Mutating a nanobody against a DUF4274 domain-containing protein

The target was a DUF4274 domain-containing protein from Anaerolineae, or possibly one domain of it: MKNMKRSREKASRESGQSLPMPEQRKRLLIERTFTQHEFDRISLGLIAHEMEDKWFVFAEDMQVNFHRSWTGHCIYQIRLEKRDEEYAVAEAWVNRDQEQYRNNDDDYDIALLFFLIDNFLLGKNTPFPLRGDLPENLPKGIYQHNVSGTAHPEIKTKKK

The starting nanobody, numbered sequentially along its chain: QVQLQESGGGLVQAGGSLRLSCAGSGRDFRLYTMAWFRQAPGKEREFVSSIGPGGRSTVYRDSVKGRFTIARDNAANAVYLQMNSLKPEDTAVYYCAAIDADGFDFYWGQGTQVTVSS

Here is the predicted structure of the unmutated complex.
Amino acid sequence: MKNMKRSREKASRESGQSLPMPEQRKRLLIERTFTQHEFDRISLGLIAHEMEDKWFVFAEDMQVNFHRSWTGHCIYQIRLEKRDEEYAVAEAWVNRDQEQYRNNDDDYDIALLFFLIDNFLLGKNTPFPLRGDLPENLPKGIYQHNVSGTAHPEIKTKKK
Amino acid sequence: QVQLQESGGGLVQAGGSLRLSCAGSGRDFRLYTMAWFRQAPGKEREFVSSIGPGGRSTVYRDSVKGRFTIARDNAANAVYLQMNSLKPEDTAVYYCAAIDADGFDFYWGQGTQVTVSS
């Protein structure tokens, strides 16, 4: 499938660069659950195939690791637990080592983590979060592309 | 950290051309989205153009489309802005900027003056 969302290859630790989450990390307070179908899709992760793909995601056991694809830095890490018929986020961590990741706004990181899960892992259309401190007059799409890496929709729709 | 140095500005007649260069130094220049901004006296700094790390994702403000071309050479740690069909309204200090892919921070050069005479 050239629409990458239908034929996803399962990611593993070896599918990309994966450096460990550093000790300088912070707990994100998240209340979210997933259905079995959503958990299965999350478990497939996300493999970076192109230079413009900024994220590499893989799951091991019940832990999902979110890496910047080019550097291998682990930015987010969540642990899921099965609760009845659903899977809940039991723990969530964000990288706070300023040599690896300089953002320190927890609310932004929660929103970005949800954006990554929703749009890249689950195929939903959650809006991209914007920081309140972006430089004036920067077109918002440039920041989104820099953070999310997904090719502009025009480029991807032309390359099926 | 990255350091940026612009060059290539100057005085040119309307209808003329200039090529701006931005030399980058520091780690992993190839990972940054690079951009040009400009600021005329008494006005806010405004976006002109940007180019993604792979060199394929380019954006232009509407008023420069078809006249300006952004390009990058990752082997040379450089970004260029070819400016054709220049107008007096293009007169400004032009700044190179790098957007840090990992830290989501912005780095700015010191600027180069472009003056377009009528």

All the structures and binding effects here came from computation, and none from measurement.

The first design mutated the starting template in CDR3, F to S at position 104 and F to M at position 106. Predicted binding was reduced. Neither nanobody could be placed reliably on the target, so contacts offered no explanation.

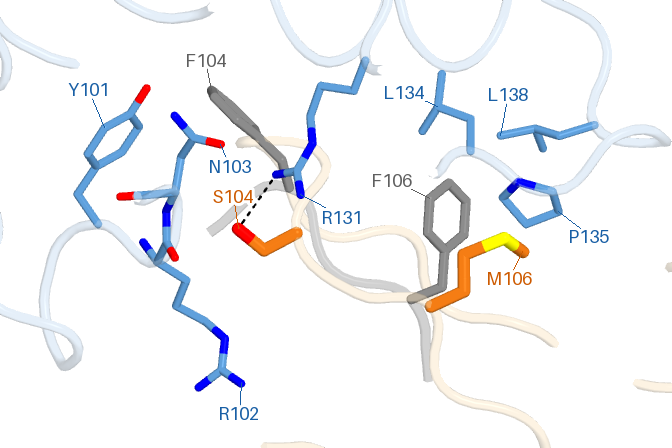
F to S at 104 and F to M at 106 near target Y101, R102 and L134, with old side chains gray, new ones orange and target residues blue. In every panel, a dashed line is a polar contact in that particular model; only those that persist from model to model count as bonds in the text.

Next came I to L at position 99 and F to N at position 106, both in CDR3. This design ranked lower. Its placement was also uncertain, and the loss could not be assigned to either mutation.

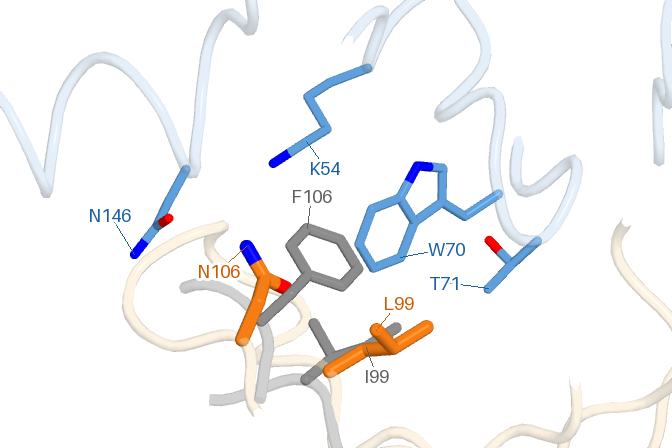
I to L at 99 and F to N at 106, with the old binder laid onto the new pose, near target W70, T71 and N146.

D to S at position 100, in the same loop, gave a predicted loss. It removed a negative charge, but without a dependable pose there was no telling whether that mattered.

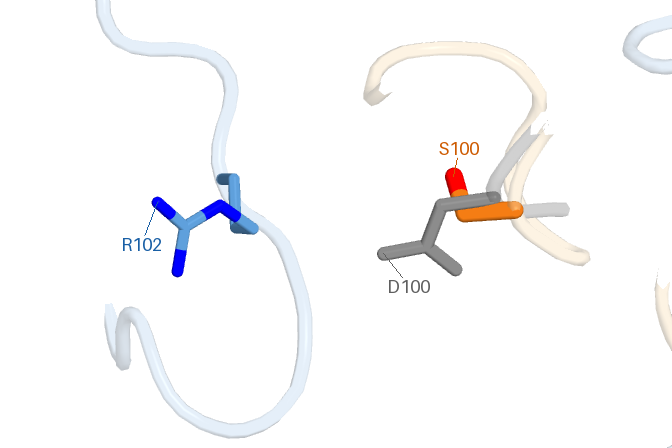
D to S at 100, beside target R102.

M to V at position 34, in CDR1, gave a predicted gain and became the template. The nanobody now settled into a defined pose, although V34 made no lasting contact with the target. This position usually points into a nanobody's core, so the shorter, branched side chain may have helped indirectly, through the way it supported the loops.

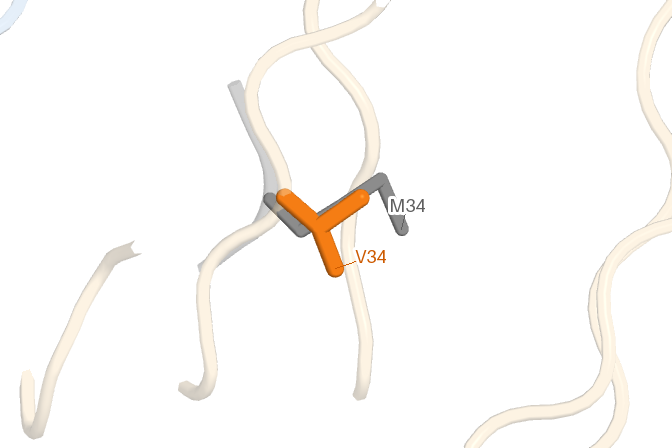
M to V at 34, with no target residue close enough to draw.

With F to Q at position 104, predicted binding was greatly reduced. In the template, this ring lay against target Y101, N103 and Y108; with glutamine, the pose became uncertain. A flexible polar side chain was probably a poor substitute for a broad aromatic face between tyrosines.

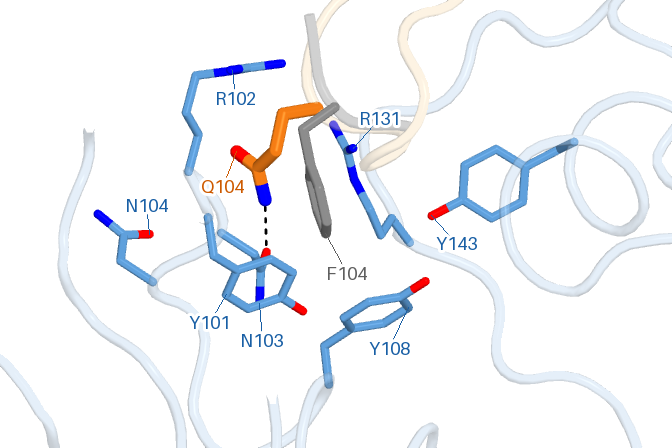
F to Q at 104, near target Y101, N103 and Y108.

A to P at position 101, in CDR3, left predicted binding about unchanged, and the template stayed. Proline kept alanine's backbone hydrogen bond to target R68, though the contact with target W70 disappeared, as did one between binder D105 and target R102. The backbone bond may have mattered more here than the side chain.

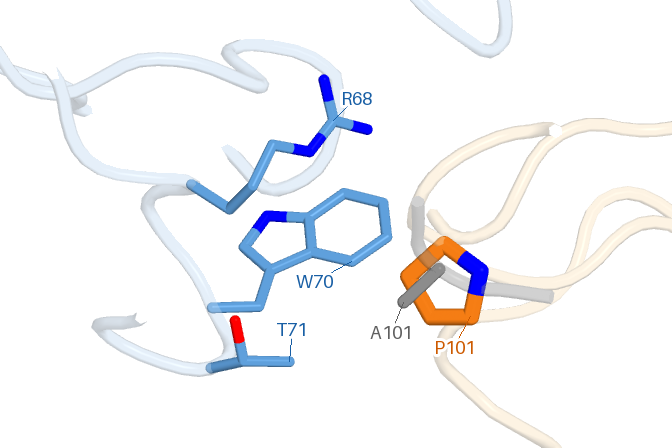
A to P at 101, near target R68, W70 and T71.

The next design combined R to G at position 56, in CDR2, with F to T at position 104. It ranked far lower. Binder R56 had formed salt bridges with target E50 and E52, and binder F104 had rested on target Y101, N103 and Y108. Giving up either the charge or the ring could have accounted for the poorly defined pose that followed.

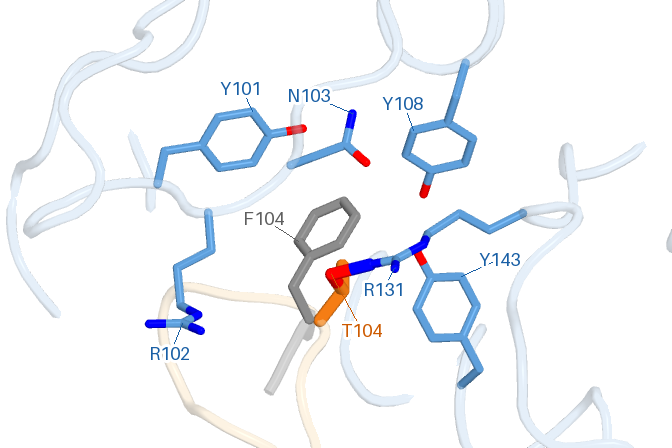
F to T at 104, near target Y101, N103 and Y108.

For A to L at position 101 together with D to E at position 102, the result was a predicted loss. Both original CDR3 residues had engaged target R68, the alanine through its backbone and the aspartate through a salt bridge. The new design had no reliable placement. Glutamate kept the charge, so the extra bulk at one or both positions was a plausible cause.

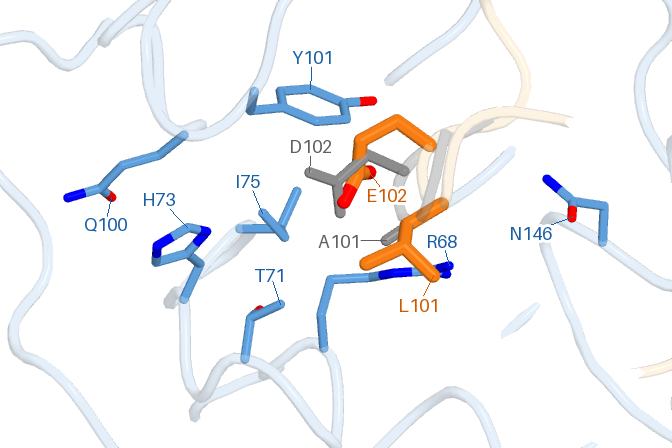
A to L at 101 and D to E at 102, near target R68, T71 and Y101.

Two CDR2 mutations followed, G to S at position 52 and S to F at position 57. Predicted binding was improved, and both entered the template. Where glycine had made no stable contact, serine hydrogen-bonded to target E52, and the backbones of binder G54 and G55 joined it. At 57, a serine that had only grazed target E52 and H145 gave way to a ring lying against target G141 and H145. Binder F37, R45 and S50 lost contacts, but surrounding a carboxylate with donors and covering more surface apparently outweighed that. The mutations' separate shares were unknown.

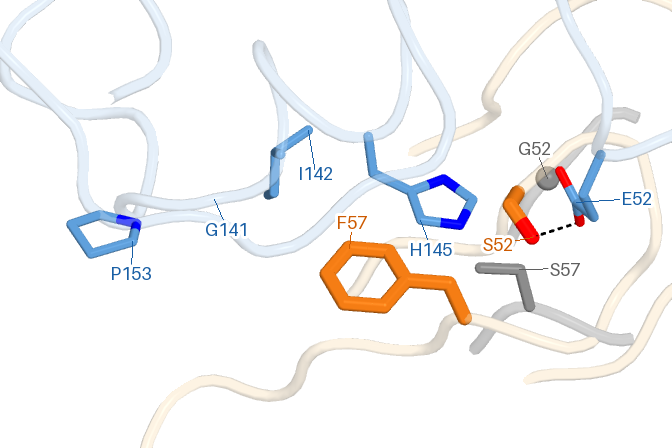
G to S at 52 and S to F at 57, near target E52, G141 and H145.

Then came A to G at position 101 and F to Y at position 104. They brought a large predicted gain and were carried forward. In the template's pose, the alanine had touched target N146, and the phenylalanine target L134, L138 and Y143. Glycine instead made a backbone hydrogen bond to target R68. Tyrosine nestled among target N103, Y108, R131, L134, Y143 and V147, and hydrogen-bonded to Y108. A ring with a polar tip seemed well suited to this partly polar site, though glycine's flexibility may also have helped. Elsewhere, binder F37 met target L138, while binder F106 and R45 reached target E136, the arginine through a salt bridge.

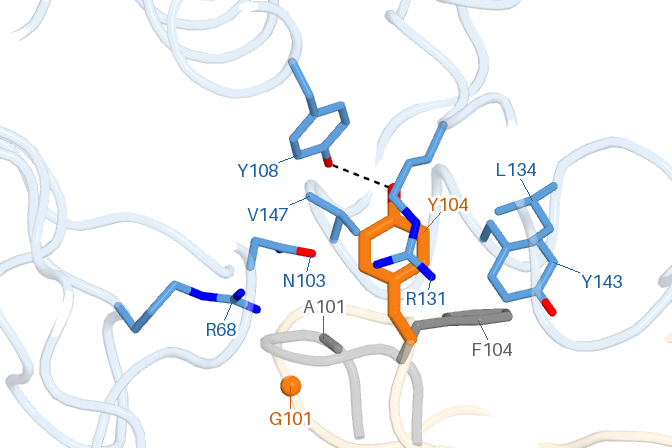
A to G at 101 and F to Y at 104, near target R68, Y108 and Y143.

S to L at position 52 with F to H at position 57 ranked far lower. Leucine touched target H145 but could not replace serine's hydrogen bond to target E52. Histidine merely brushed E52, leaving the patch of target G141, I142 and H145 that phenylalanine had covered. The pose shifted, and framework contacts with target E136 and L138 were lost.

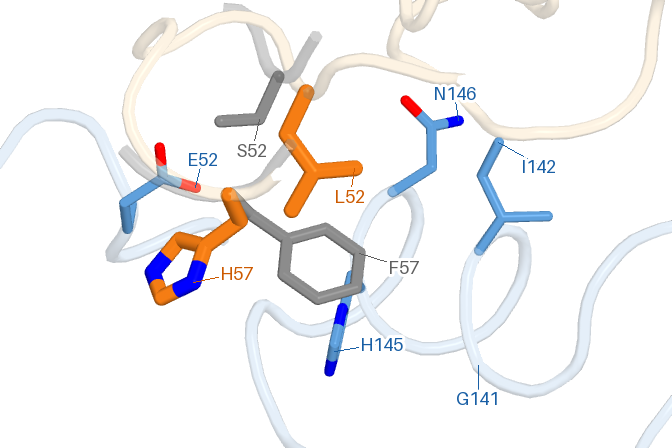
S to L at 52 and F to H at 57, near target E52, I142 and H145.

A single mutation, Y to V at position 104, caused a large predicted loss. Tyrosine's hydrogen bond and broad packing shrank to glancing contact with target R102 and R131. Valine was presumably too short to fill the site. Binder F37, F47 and R45 also let go of target L138 and E136, suggesting that the tyrosine anchored more than its own surroundings.

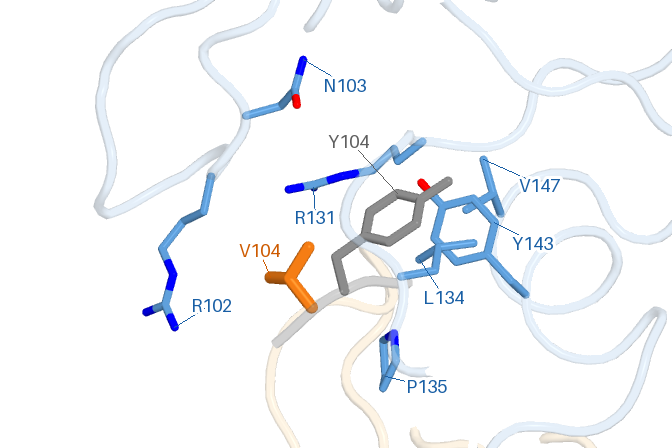
Y to V at 104, near target R102, R131 and Y143.

With F to I at position 57, predicted binding was reduced. Isoleucine kept the contact with target H145 but not those with G141 and I142. Binder V59 picked up target I155, while binder Y104 lost target N103. Being hydrophobic was apparently not enough; the flat ring covered this patch more fully.

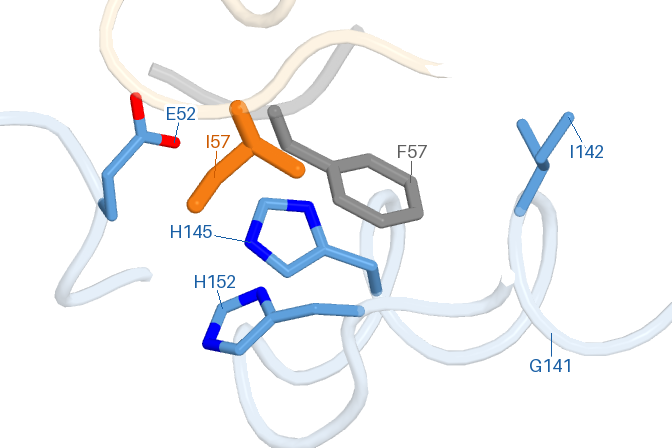
F to I at 57, near target G141, I142 and H145.

The next design paired S to D at position 50, in CDR2, with Y to F at position 104. It ranked far lower, and its pose was uncertain. The serine had lightly touched target I142, so aspartate may have put a charge against a hydrophobic side chain. Phenylalanine lacked the hydroxyl for bonding to target Y108. Either could have been responsible.

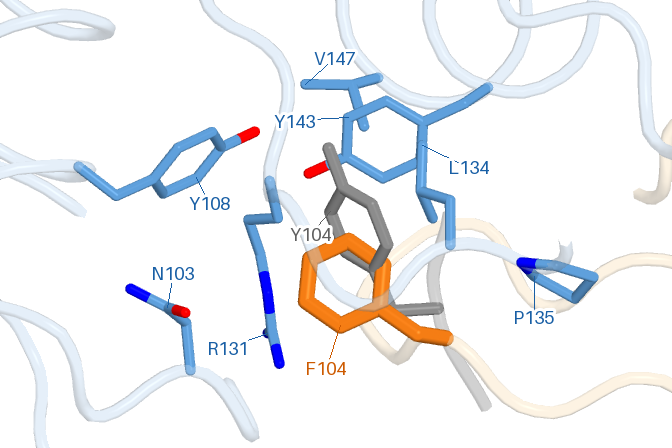
Y to F at 104, near target Y108, L134 and Y143.

R to A at position 30, in CDR1, and F to G at position 57 together gave a large predicted loss. No dependable pose remained. The arginine had only skimmed target M51, whereas the phenylalanine had covered target G141, I142 and H145. That made the missing ring the likelier cause, though this design did not isolate it.

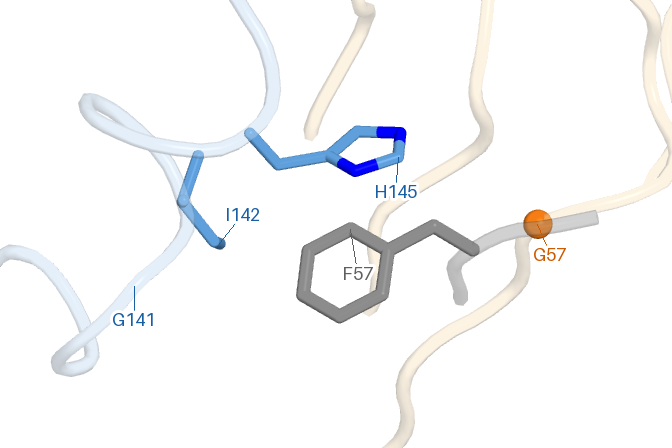
F to G at 57, near target G141, I142 and H145.

After D to P at position 100, predicted binding was sharply reduced. The local contacts did not explain it, since proline kept the backbone hydrogen bond to target N146 and added contact with target R102. Farther away, binder R45 traded its salt bridge with target E136 for a backbone bond to N137, and binder F57 and V59 lost target I142 and P139, respectively. Something aspartate provided, perhaps loop shape or charge, may have kept the interface aligned.

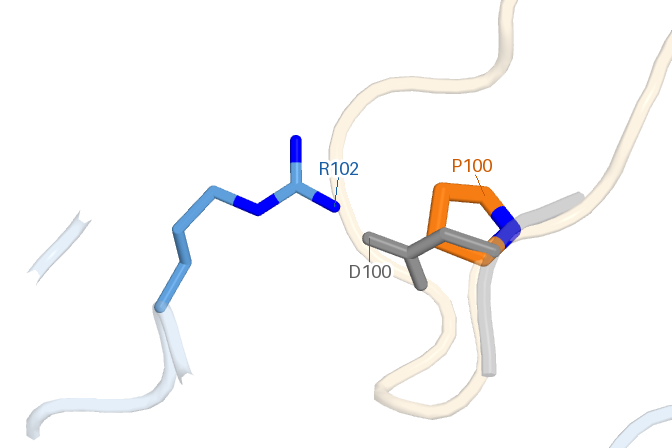
D to P at 100, beside target R102.

R to L at position 56 ranked far lower. Arginine's salt bridge with target E50 was replaced by simple contact with target E52. Binder F106 gained target L138, while binder Y104 lost target V147. An uncharged, oily side chain was probably a poor partner for this acidic loop.

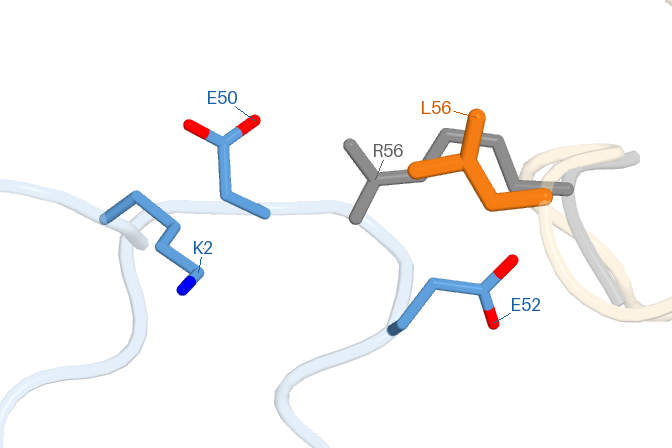
R to L at 56, near target E50 and E52.

R to K at position 56 with F to P at position 57 produced a large predicted loss. Lysine kept the charge but not the salt bridge to target E50, and proline retained only target H145 from the ring's patch. Binder S52 and G55 also lost their hydrogen bonds to target E52. Proline may have distorted the loop, so lysine could not be judged alone.

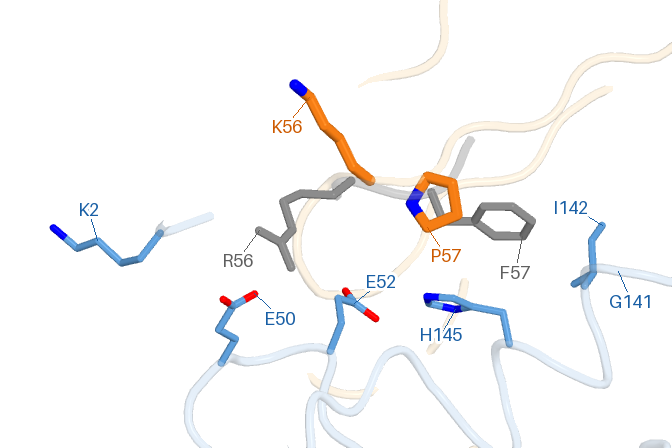
R to K at 56 and F to P at 57, near target E50, E52 and H145.

The best design overall carried V34, S52, F57, G101 and Y104. It ranked far higher than the start, with a confidently predicted interface.

Its sequence: QVQLQESGGGLVQAGGSLRLSCAGSGRDFRLYTVAWFRQAPGKEREFVSSISPGGRFTVYRDSVKGRFTIARDNAANAVYLQMNSLKPEDTAVYYCAAIDGDGYDFYWGQGTQVTVSS

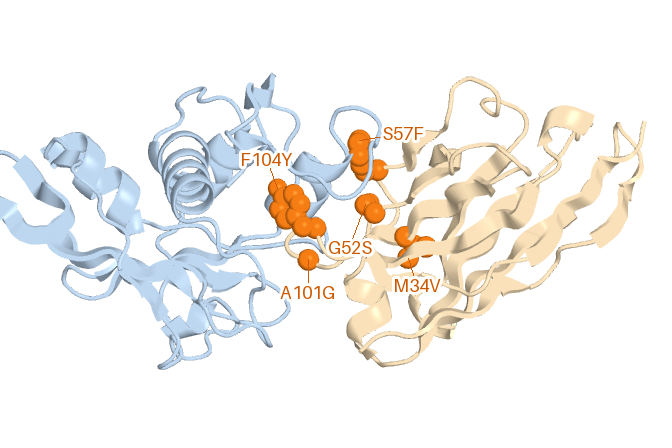
The final complex, with the target pale blue, the binder pale orange and the side chains that differ from the start as orange spheres.

So what did this target want from a binder? In CDR3, the predictions favored tyrosine at 104, filling the site around target Y108, L134 and Y143, with aspartate at 100 and glycine at 101 making backbone bonds to target N146 and R68. In CDR2, they favored arginine at 56 for target E50, a small hydrogen-bonding residue at 52 for target E52, and phenylalanine at 57 over target G141, I142 and H145. Valine at 34 seemed to help indirectly, while framework F37, F47 and R45 held target L138 and E136. The predictions argued against giving up the rings at 57 and 104, putting leucine at 56, or replacing D100 with serine or proline.